Antibody Fv substitutions against ribonuclease VapC

The target was ribonuclease VapC from Gemmatimonadota: MIPAGTPILLDTNILIYLARGGAASERLEARFGLRSRPLTPWISVVTVGEMLAFAERNSWGRRRVDAMQQLISELVVVDIRTDAVLHAYAAVDTHMTRAGTRMDQQNDVWIAATASAMGAVLLTTDRDFDPLHPTHLKREWIDPQSLS

The starting Fv, with heavy (HC) and light (LC) chains each numbered sequentially: VH: QVQLQQSDAELVKPGASVKISCKASGYTFNNYQFHWVKQKPEQGLEWIGYIFLYNGFTKYNEKFKGKATLTADKSSSTAYMQLNSLTSEDSAVYFCKMRQLLYWGQGTTLTVSS VL: DIVMTQSQKFMSTSLGNRVSVTCKASQNVISPVAWFQQKPGQSPKTLIYSASKRYSGVPDRFTGSGSGTDFTLTINNVQSEDLAEYFCQQVYNSPYTFGGGTKLEIK

Backbone model:
Amino acid sequence: MIPAGTPILLDTNILIYLARGGAASERLEARFGLRSRPLTPWISVVTVGEMLAFAERNSWGRRRVDAMQQLISELVVVDIRTDAVLHAYAAVDTHMTRAGTRMDQQNDVWIAATASAMGAVLLTTDRDFDPLHPTHLKREWIDPQSLS
Amino acid sequence: QVQLQQSDAELVKPGASVKISCKASGYTFNNYQFHWVKQKPEQGLEWIGYIFLYNGFTKYNEKFKGKATLTADKSSSTAYMQLNSLTSEDSAVYFCKMRQLLYWGQGTTLTVSS
Amino acid sequence: DIVMTQSQKFMSTSLGNRVSVTCKASQNVISPVAWFQQKPGQSPKTLIYSASKRYSGVPDRFTGSGSGTDFTLTINNVQSEDLAEYFCQQVYNSPYTFGGGTKLEIK
């Protein structure tokens, strides 16, 4: 359980589950209270770009795109251009390089940097963040099978 | 401690407009929702809508669209609700609240009387 | 609109007793349900969010439970200061509707 005063940053896959609704969205709400928590969840601006690309690749109609954009409007979108995020990016990238590990996508480095810089717990279904936990960021890994 | 201070009670005539304010003090962040709630004597509570101070996004109860307009000023951490075309049905106590806070604003009593 | 029903308008009890206030949603709201206390002449005070989570500063004798459509606020060891009206609110889908309230009287 993530304390009520602790910010949560959502990765792109979690946001996709929320935008689609259904059982996965209901289970996320039951576990984390994302709609009812005192602090509004955060996303990186990188996640906004990924959501737009996802909607394009899956040929979402106007109604679904509008619903996605409304969901994003209810969240805090954190810019990557701040000094805190830029320095966190350098730290995350250096750690991954020194550990001999790589993330599959460069956007994951930005998402990790955003969570690290903001002191947020990253909520994710992706194991790629495991090498950073807990030293460079706190993350809550969610087994995708637990959402089905 | 963060507190919500609402503007003073109003006595107005039918057909007028009023603007009620809600100021958060002791607070430096702008990533919260200001919710507005109507309470009439001996009746329940009605959710009017919210404004997200961070980006100005608003969500309204459809019943109050056209009646209420929500705005905010980031620099003063103040939310506003304007009520238009007032009738006696608008006489109520209006509360603001932030999701993070235990306590609501103290309420603003609106009396619409000829 | 989702209707939140508190079937008991009034409840009466004695100090030290346990009381339960119920709230039923007209459709599945999962768990985003809040509980509020309003003492006579005062503004409301939030007690519970997400059906069962207490706000900081709320005594642990207040507990929330339930999911889906049926929700309960339980007050253990009722104190004289618990004289108030209690209402639920769903924050699952807009408009975020309130229950009609339950007035608790202390004998």
């Amino acid at each position: 359980m993530i304390p009520a005063g602790t910010p949560i940053l959502l990765d792109t896959n979690i946001l996709i589950y929320l935008a689609r609704g259904g059982a996965a969205s209901e289970r996320l709400e039951a576990r984390f209270g994302l709609r009812s928590r005192p602090l509004t969840p955060w996303i990186s601006v990188v996640t906004v770009g990924e959501m737009l690309a996802f909607a394009e690749r899956n040929s979402w109609g106007r109604r679904r795109v509008d619903a996605m954009q409304q969901l994003i409007s209810e969240l805090v979108v954190v810019d990557i251009r701040t000094d805190a995020v830029l320095h966190a990016y350098a730290a995350v990238d250096t750690h991954m390089t020194r550990a001999g590990t790589r993330m599959d996508q460069q956007n994951d480095v930005w998402i990790a940097a955003t969570a690290s810089a903001m002191g947020a717990v990253l909520l994710t279904t992706d194991r790629d963040f495991d090498p950073l936990h807990p030293t460079h960021l706190k993350r809550e890994w969610i087994d995708p099978q637990s959402l089905s | 401690q963060v507190q919500l201070q609402q503007s003073d009670a109003e006595l107005v005539k039918p057909g007028a407009s009023v603007k009620i304010s809600c100021k958060a003090s002791g607070y430096t962040f702008n990533n919260y929702q200001f919710h507005w709630v109507k309470q009439k004597p001996e009746q329940g509570l009605e959710w009017i809508g919210y404004i997200f101070l961070y980006n100005g996004f608003t969500k309204y109860n459809e019943k109050f669209k056209g009646k209420a307009t929500l705005t905010a000023d980031k620099s003063s951490s103040t939310a506003y609700m304007q009520l238009n075309s007032l009738t006696s049905e608008d006489s109520a106590v209006y509360f603001c609240k932030m999701r993070q806070l235990l306590y609501w604003g103290q309420g603003t009593t609106l009396t619409v009387s000829s | 609109d989702i209707v939140m029903t508190q079937s008991q308008k009034f409840m009466s009890t004695s100090l030290g007793n346990r009381v339960s206030v119920t709230c039923k949603a007209s459709q599945n709201v999962i768990s985003p349900v809040a509980w509020f206390q309003q003492k006579p002449g005062q503004s409301p005070k939030t007690l519970i969010y997400s059906a069962s989570k207490r706000y900081s500063g709320v005594p642990d004798r207040f507990t929330g439970s339930g999911s889906g459509t049926d929700f309960t606020l339980t007050i253990n060891n009722v104190q004289s200061e618990d004289l108030a009206e209690y209402f639920c609110q769903q924050v699952y889908n807009s408009p975020y509707t309130f229950g009609g309230g339950t007035k608790l009287e202390i004998k």

Every structure and effect on binding described here came from computation rather than experiment.

Round 1. For LC P32R, the predicted binding verdict was strongly unfavorable. In CDR-L1, LC Pro32 had rested against Glu29 on a target helix. Arginine might have paired with that carboxylate, but no reliable complex emerged, perhaps because the long side chain was hard to accommodate. The starting design remained the parent.

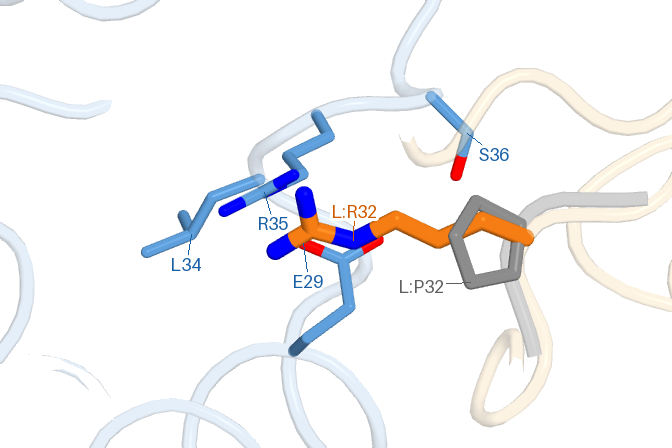
LC P32R laid onto the parent's pose near target Glu29, Arg35 and Ser36, with the old side chain gray, the new one orange and target residues blue. Here and below, any dashes link polar atoms that lie close in one sampled model; the text counts only contacts that most of the models share.

Round 2. With HC N31D in place, the Fv was predicted to bind better. HC Asn31, in CDR-H1, had only grazed target Thr40, Trp42 and Val76, whereas the aspartate hydrogen-bonded to the Thr40 backbone. A carboxylate is a good acceptor, and this bond may have outweighed the loss of packing between HC Gln100 and target Pro38. The variant became the parent.

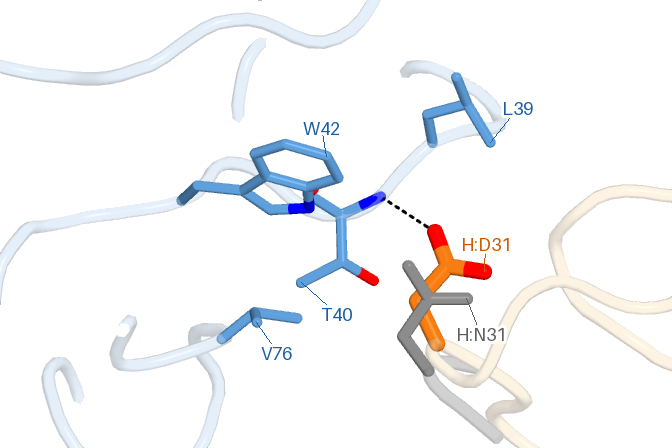
HC N31D beside target Leu39, Thr40, Trp42 and Val76.

Round 3. The binder was changed by HC F57Y and LC Y49L together, and a large predicted impairment followed. HC Phe57, in CDR-H2, had lain against target Ser73 and Glu74, and the framework residue LC Tyr49 against target Arg37 and Pro38. With a hydroxyl added to one ring and the other ring removed, the Fv could not be placed convincingly. Neither substitution could be blamed alone, and both were dropped.

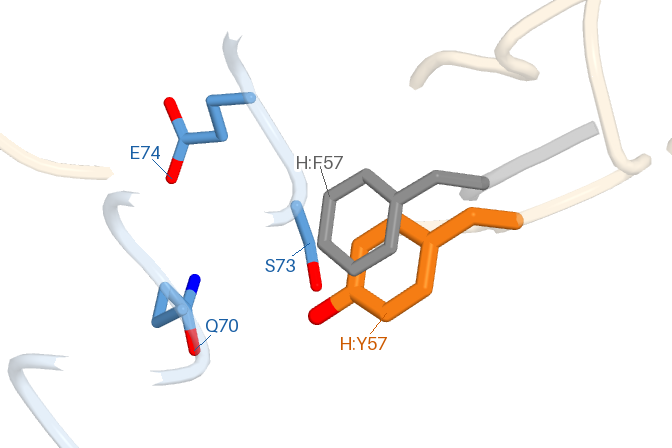
HC F57Y laid onto the parent's pose near target Gln70, Ser73 and Glu74.

Round 4. LC P32A was evaluated next, and the computed call was strongly unfavorable. Alanine offered less surface to target Glu29 than proline and would leave the loop more flexible. Either might have mattered in this parent, but there was no dependable pose from which to judge. The parent was kept.

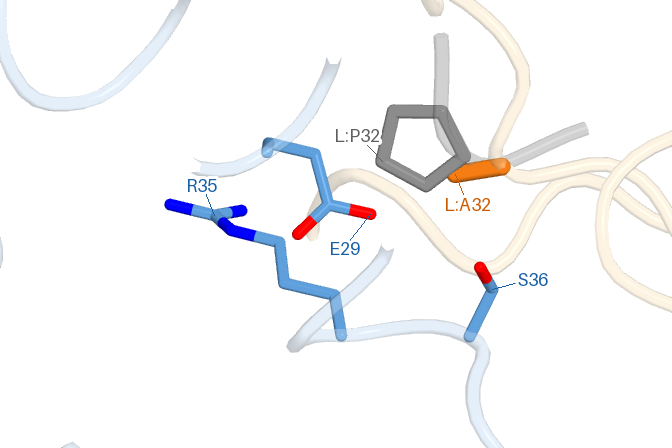
LC P32A near target Glu29, Arg35 and Ser36.

Round 5. The predicted verdict on LC Y92E was heavily against it. LC Tyr92, in CDR-L3, had packed against target Arg35 and hydrogen-bonded to it through the main chain. Glutamate offered a complementary charge, yet gave no trustworthy complex and was discarded. The site probably valued a broad ring, and nearby target Glu26 and Glu29 may have repelled another acid.

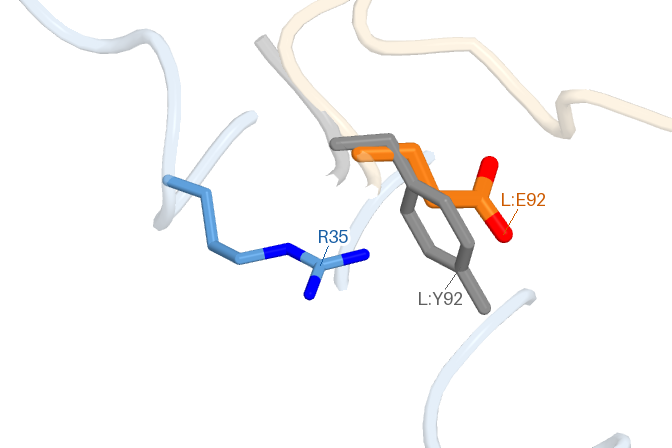
LC Y92E beside target Arg35.

Round 6. With LC Y49V, the Fv was expected to bind much worse. No credible pose was found, and the parent stood. A short, branched valine presumably could not cover target Arg37 and Pro38 as the tyrosine had, since aromatic faces stack particularly well on proline. This suggested that the leucine in round 3 could also have been harmful.

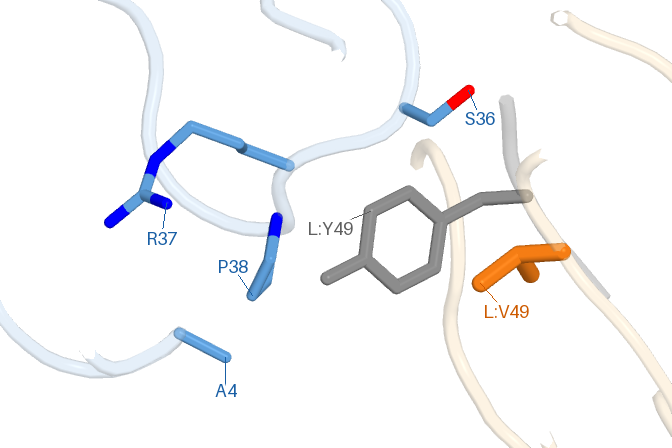
LC Y49V near target Ala4, Ser36, Arg37 and Pro38.

Round 7. HC R99W brought a severe predicted impairment. From CDR-H3, HC Arg99 had hydrogen-bonded to the backbone of target Leu34, Arg35 and Arg37 while leaning on Pro38. A guanidinium can donate to several carbonyls around a loop, which a rigid indole with a single NH cannot. That probably explained why no well-defined complex formed, and arginine was retained.

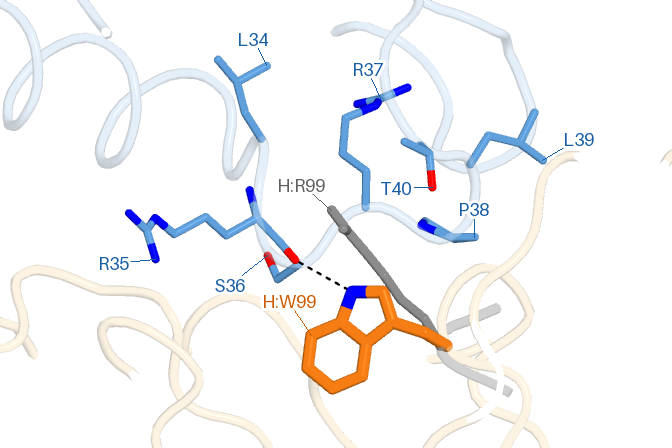
HC R99W against the target loop from Leu34 to Thr40.

Round 8. When LC Y92W was evaluated, the computed call was strongly favorable. Tryptophan preserved the tyrosine's packing and main-chain hydrogen bond with target Arg35, and also reached target Glu26 and Glu29. The larger ring seemed to span the loop and neighboring helix, lying against the aliphatic parts of these charged side chains. This became the parent.

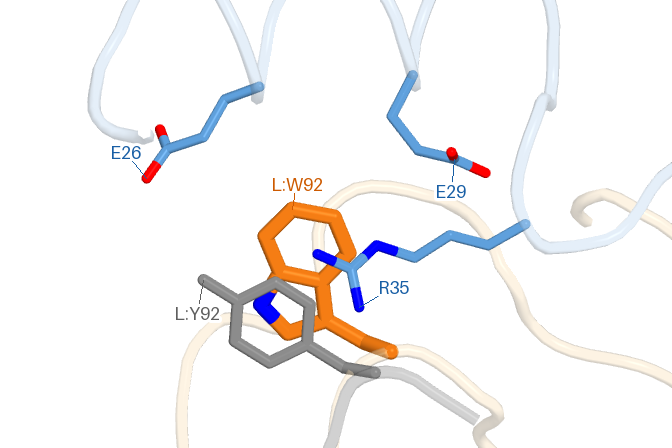
LC Y92W with target Glu26, Glu29 and Arg35.

Round 9. For HC F52N, the predicted verdict was unfavorable. HC Phe52, in CDR-H2, had covered target Glu74, Leu75 and Val76; asparagine traded that packing for a hydrogen bond to the target Ser73 backbone. HC Asp31 gained bonds to target Thr40 and HC Gln100 a main-chain bond to target Pro38, while HC Tyr50 lost its bond to target Glu74. The polar gains apparently did not repay the lost nonpolar cover, and the parent was unchanged.

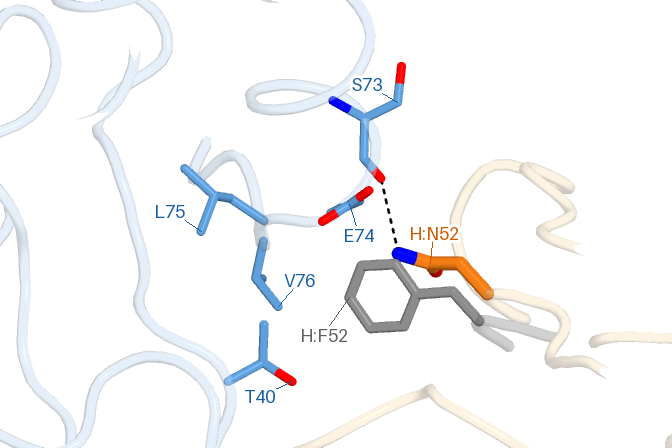
HC F52N near target Thr40 and Ser73 through Val76.

Round 10. With HC F52Y in place, modelled binding was much worse. Tyrosine still lay on target Glu74 and Leu75 but no longer on Val76, and the bond from HC Tyr50 to target Glu74 disappeared again. The hydroxyl may have been unwelcome at this patch, although such modest contact changes hardly explained so large a drop. The substitution was set aside.

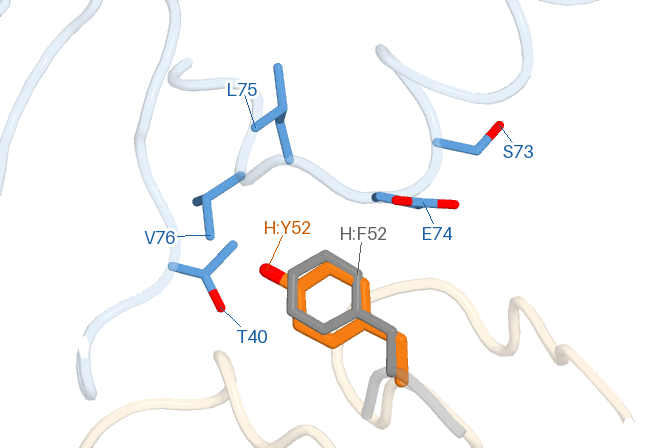
HC F52Y near target Thr40 and Ser73 through Val76.

Round 11. HC Y54N led to a predicted enhancement. HC Tyr54, in CDR-H2, had packed against Val76 on a target strand and hydrogen-bonded to the target Val77 backbone, while asparagine merely brushed Val76. Meanwhile HC Asp31 gained packing and hydrogen bonds to target Thr40, including its backbone. Removing the ring may have let CDR-H1 settle closer, and the variant became the parent.

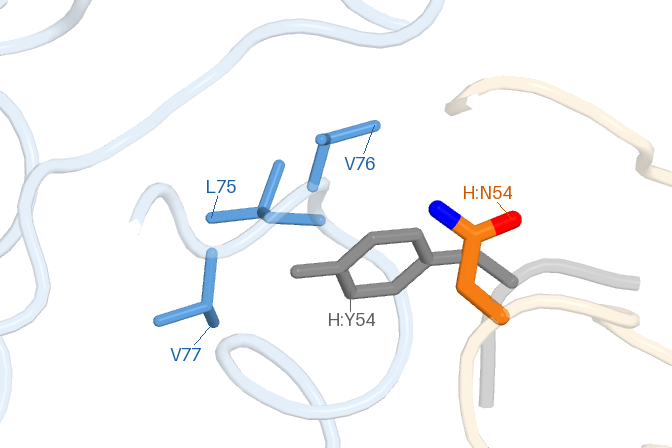
HC Y54N beside target Leu75, Val76 and Val77.

Round 12. HC F52N and HC F57L were evaluated together, and the computed call was strongly unfavorable. The two rings had covered target Gln70 and Ser73 through Val76. HC Asn52 now only skimmed target Ser73 and Leu75, and HC Leu57 packed against Ser73 alone. HC Gln100 gained a main-chain bond to target Pro38, but HC Asn55 lost its bond to target Ser73, and packing was lost between HC Asp31 and target Thr40 and between LC Ile30 and target Glu29. Removing both rings probably loosened the whole interface. Neither substitution was kept.

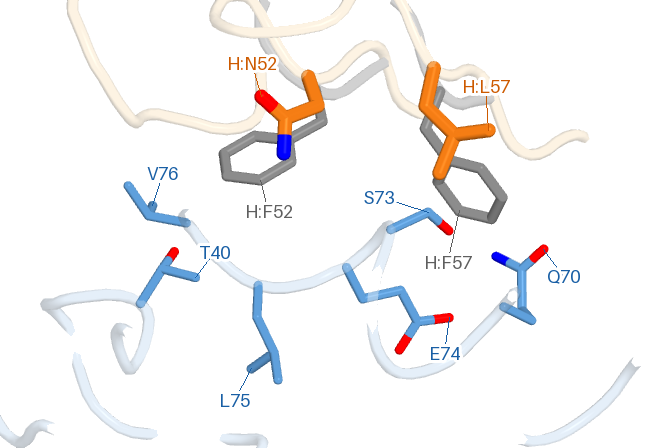
HC F52N and HC F57L near target Thr40, Gln70 and Ser73 through Val76.

Round 13. For HC F52M with LC P32A, the predicted verdict was favorable. Methionine made only glancing contact with target Thr40, Ser73, Glu74 and Leu75, replacing the ring's firmer packing, and alanine lightly touched target Glu29 and Ser36. LC Asn93 gained a hydrogen bond to target Arg35, while HC Asp31 lost its packing and backbone bond to target Thr40. These contacts did not clearly explain the gain, and neither substitution could be credited alone. Both entered the parent, so the cost of alanine in round 4 evidently depended on the surrounding sequence.

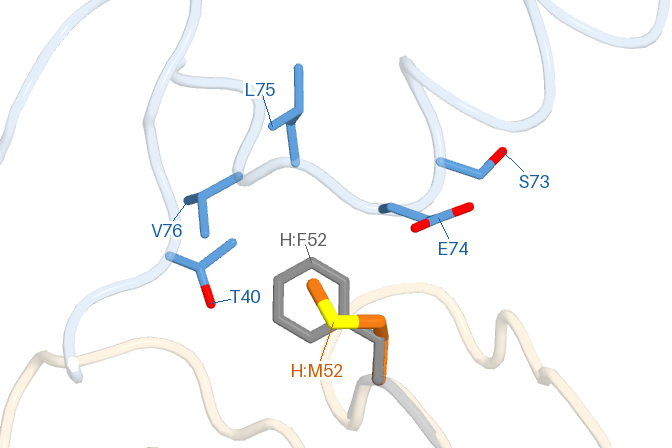
HC F52M near target Thr40 and Ser73 through Val76.

Round 14. With the reversions HC D31N and LC W92Y, the Fv was predicted to bind much worse. HC Asn31 packed against target Val76 just as aspartate had. LC Tyr92 held target Glu29 and Arg35 but did not reach Glu26, and LC Tyr49 lost its packing against target Arg37. Round 8 pointed toward the smaller ring as a cause, though the two effects were not separated here. The parent was retained.

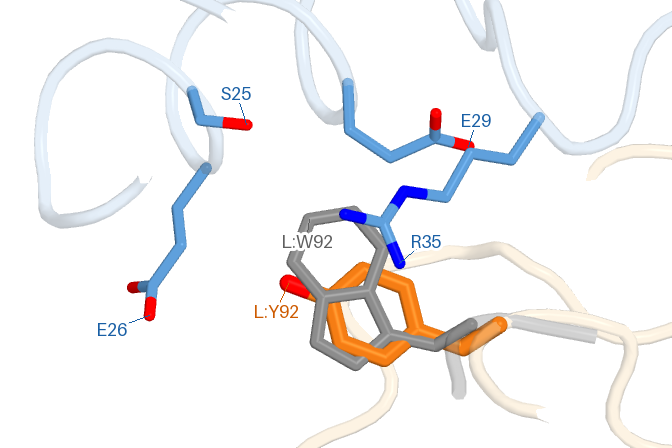
LC W92Y with target Ser25, Glu26, Glu29 and Arg35.

Round 15. HC Y50F had essentially no net effect on predicted binding. In CDR-H2, the HC Tyr50 hydrogen bond to target Glu74 gave way to phenylalanine packing, and LC Ala32 settled against target Glu29. The hydroxyl therefore seemed dispensable, making its lost bond a doubtful explanation for rounds 9 and 10. The parent stayed.

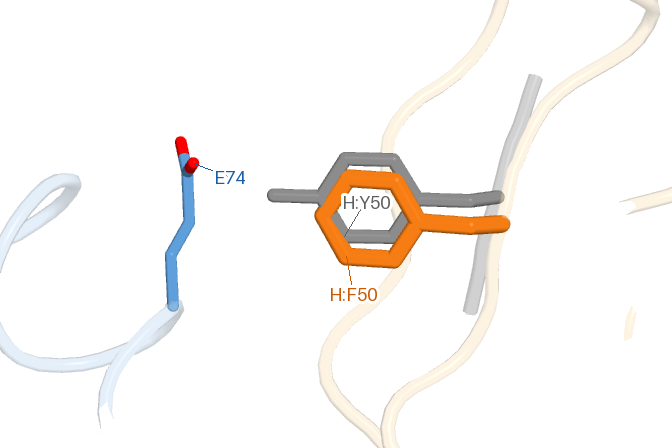
HC Y50F beside target Glu74.

The best design was the parent from round 13, carrying HC N31D, F52M and Y54N with LC P32A and Y92W. Its interface was confidently modelled, and it was predicted to bind far better than the starting Fv.

Its sequence was: VH: QVQLQQSDAELVKPGASVKISCKASGYTFNDYQFHWVKQKPEQGLEWIGYIMLNNGFTKYNEKFKGKATLTADKSSSTAYMQLNSLTSEDSAVYFCKMRQLLYWGQGTTLTVSS VL: DIVMTQSQKFMSTSLGNRVSVTCKASQNVISAVAWFQQKPGQSPKTLIYSASKRYSGVPDRFTGSGSGTDFTLTINNVQSEDLAEYFCQQVWNSPYTFGGGTKLEIK

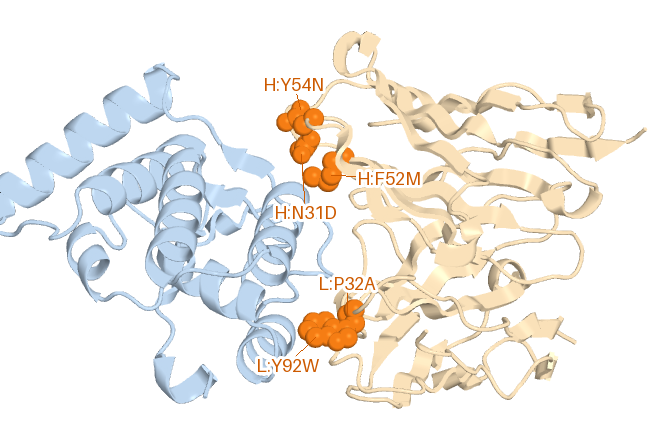
The whole final complex, with the target pale blue, the binder pale orange and side chains that differ from the start as orange spheres.

Overall, the predictions favored a firm hold on the target's Leu34–Pro38 loop: arginine at HC 99 to bond with the backbone, tyrosine at LC 49 over Arg37 and Pro38, and tryptophan at LC 92 reaching from Arg35 to Glu26 and Glu29. LC Ile30, Ser50, Tyr55, Val91 and Asn93 supported this region, though none was varied. Around target Gln70–Val76, the favored design used HC Phe57 for packing, HC Asn55 for a backbone bond to Ser73 and HC Lys59 for a salt bridge to Glu74. The predictions also preferred aspartate at HC 31, asparagine over tyrosine at HC 54 and a nonpolar side chain at HC 52, and accepted either tyrosine or phenylalanine at HC 50. They argued against polar replacements at HC 52, tryptophan at HC 99, removing the LC 49 ring, and adding charge at LC 32 or LC 92 merely because an opposite charge lay nearby.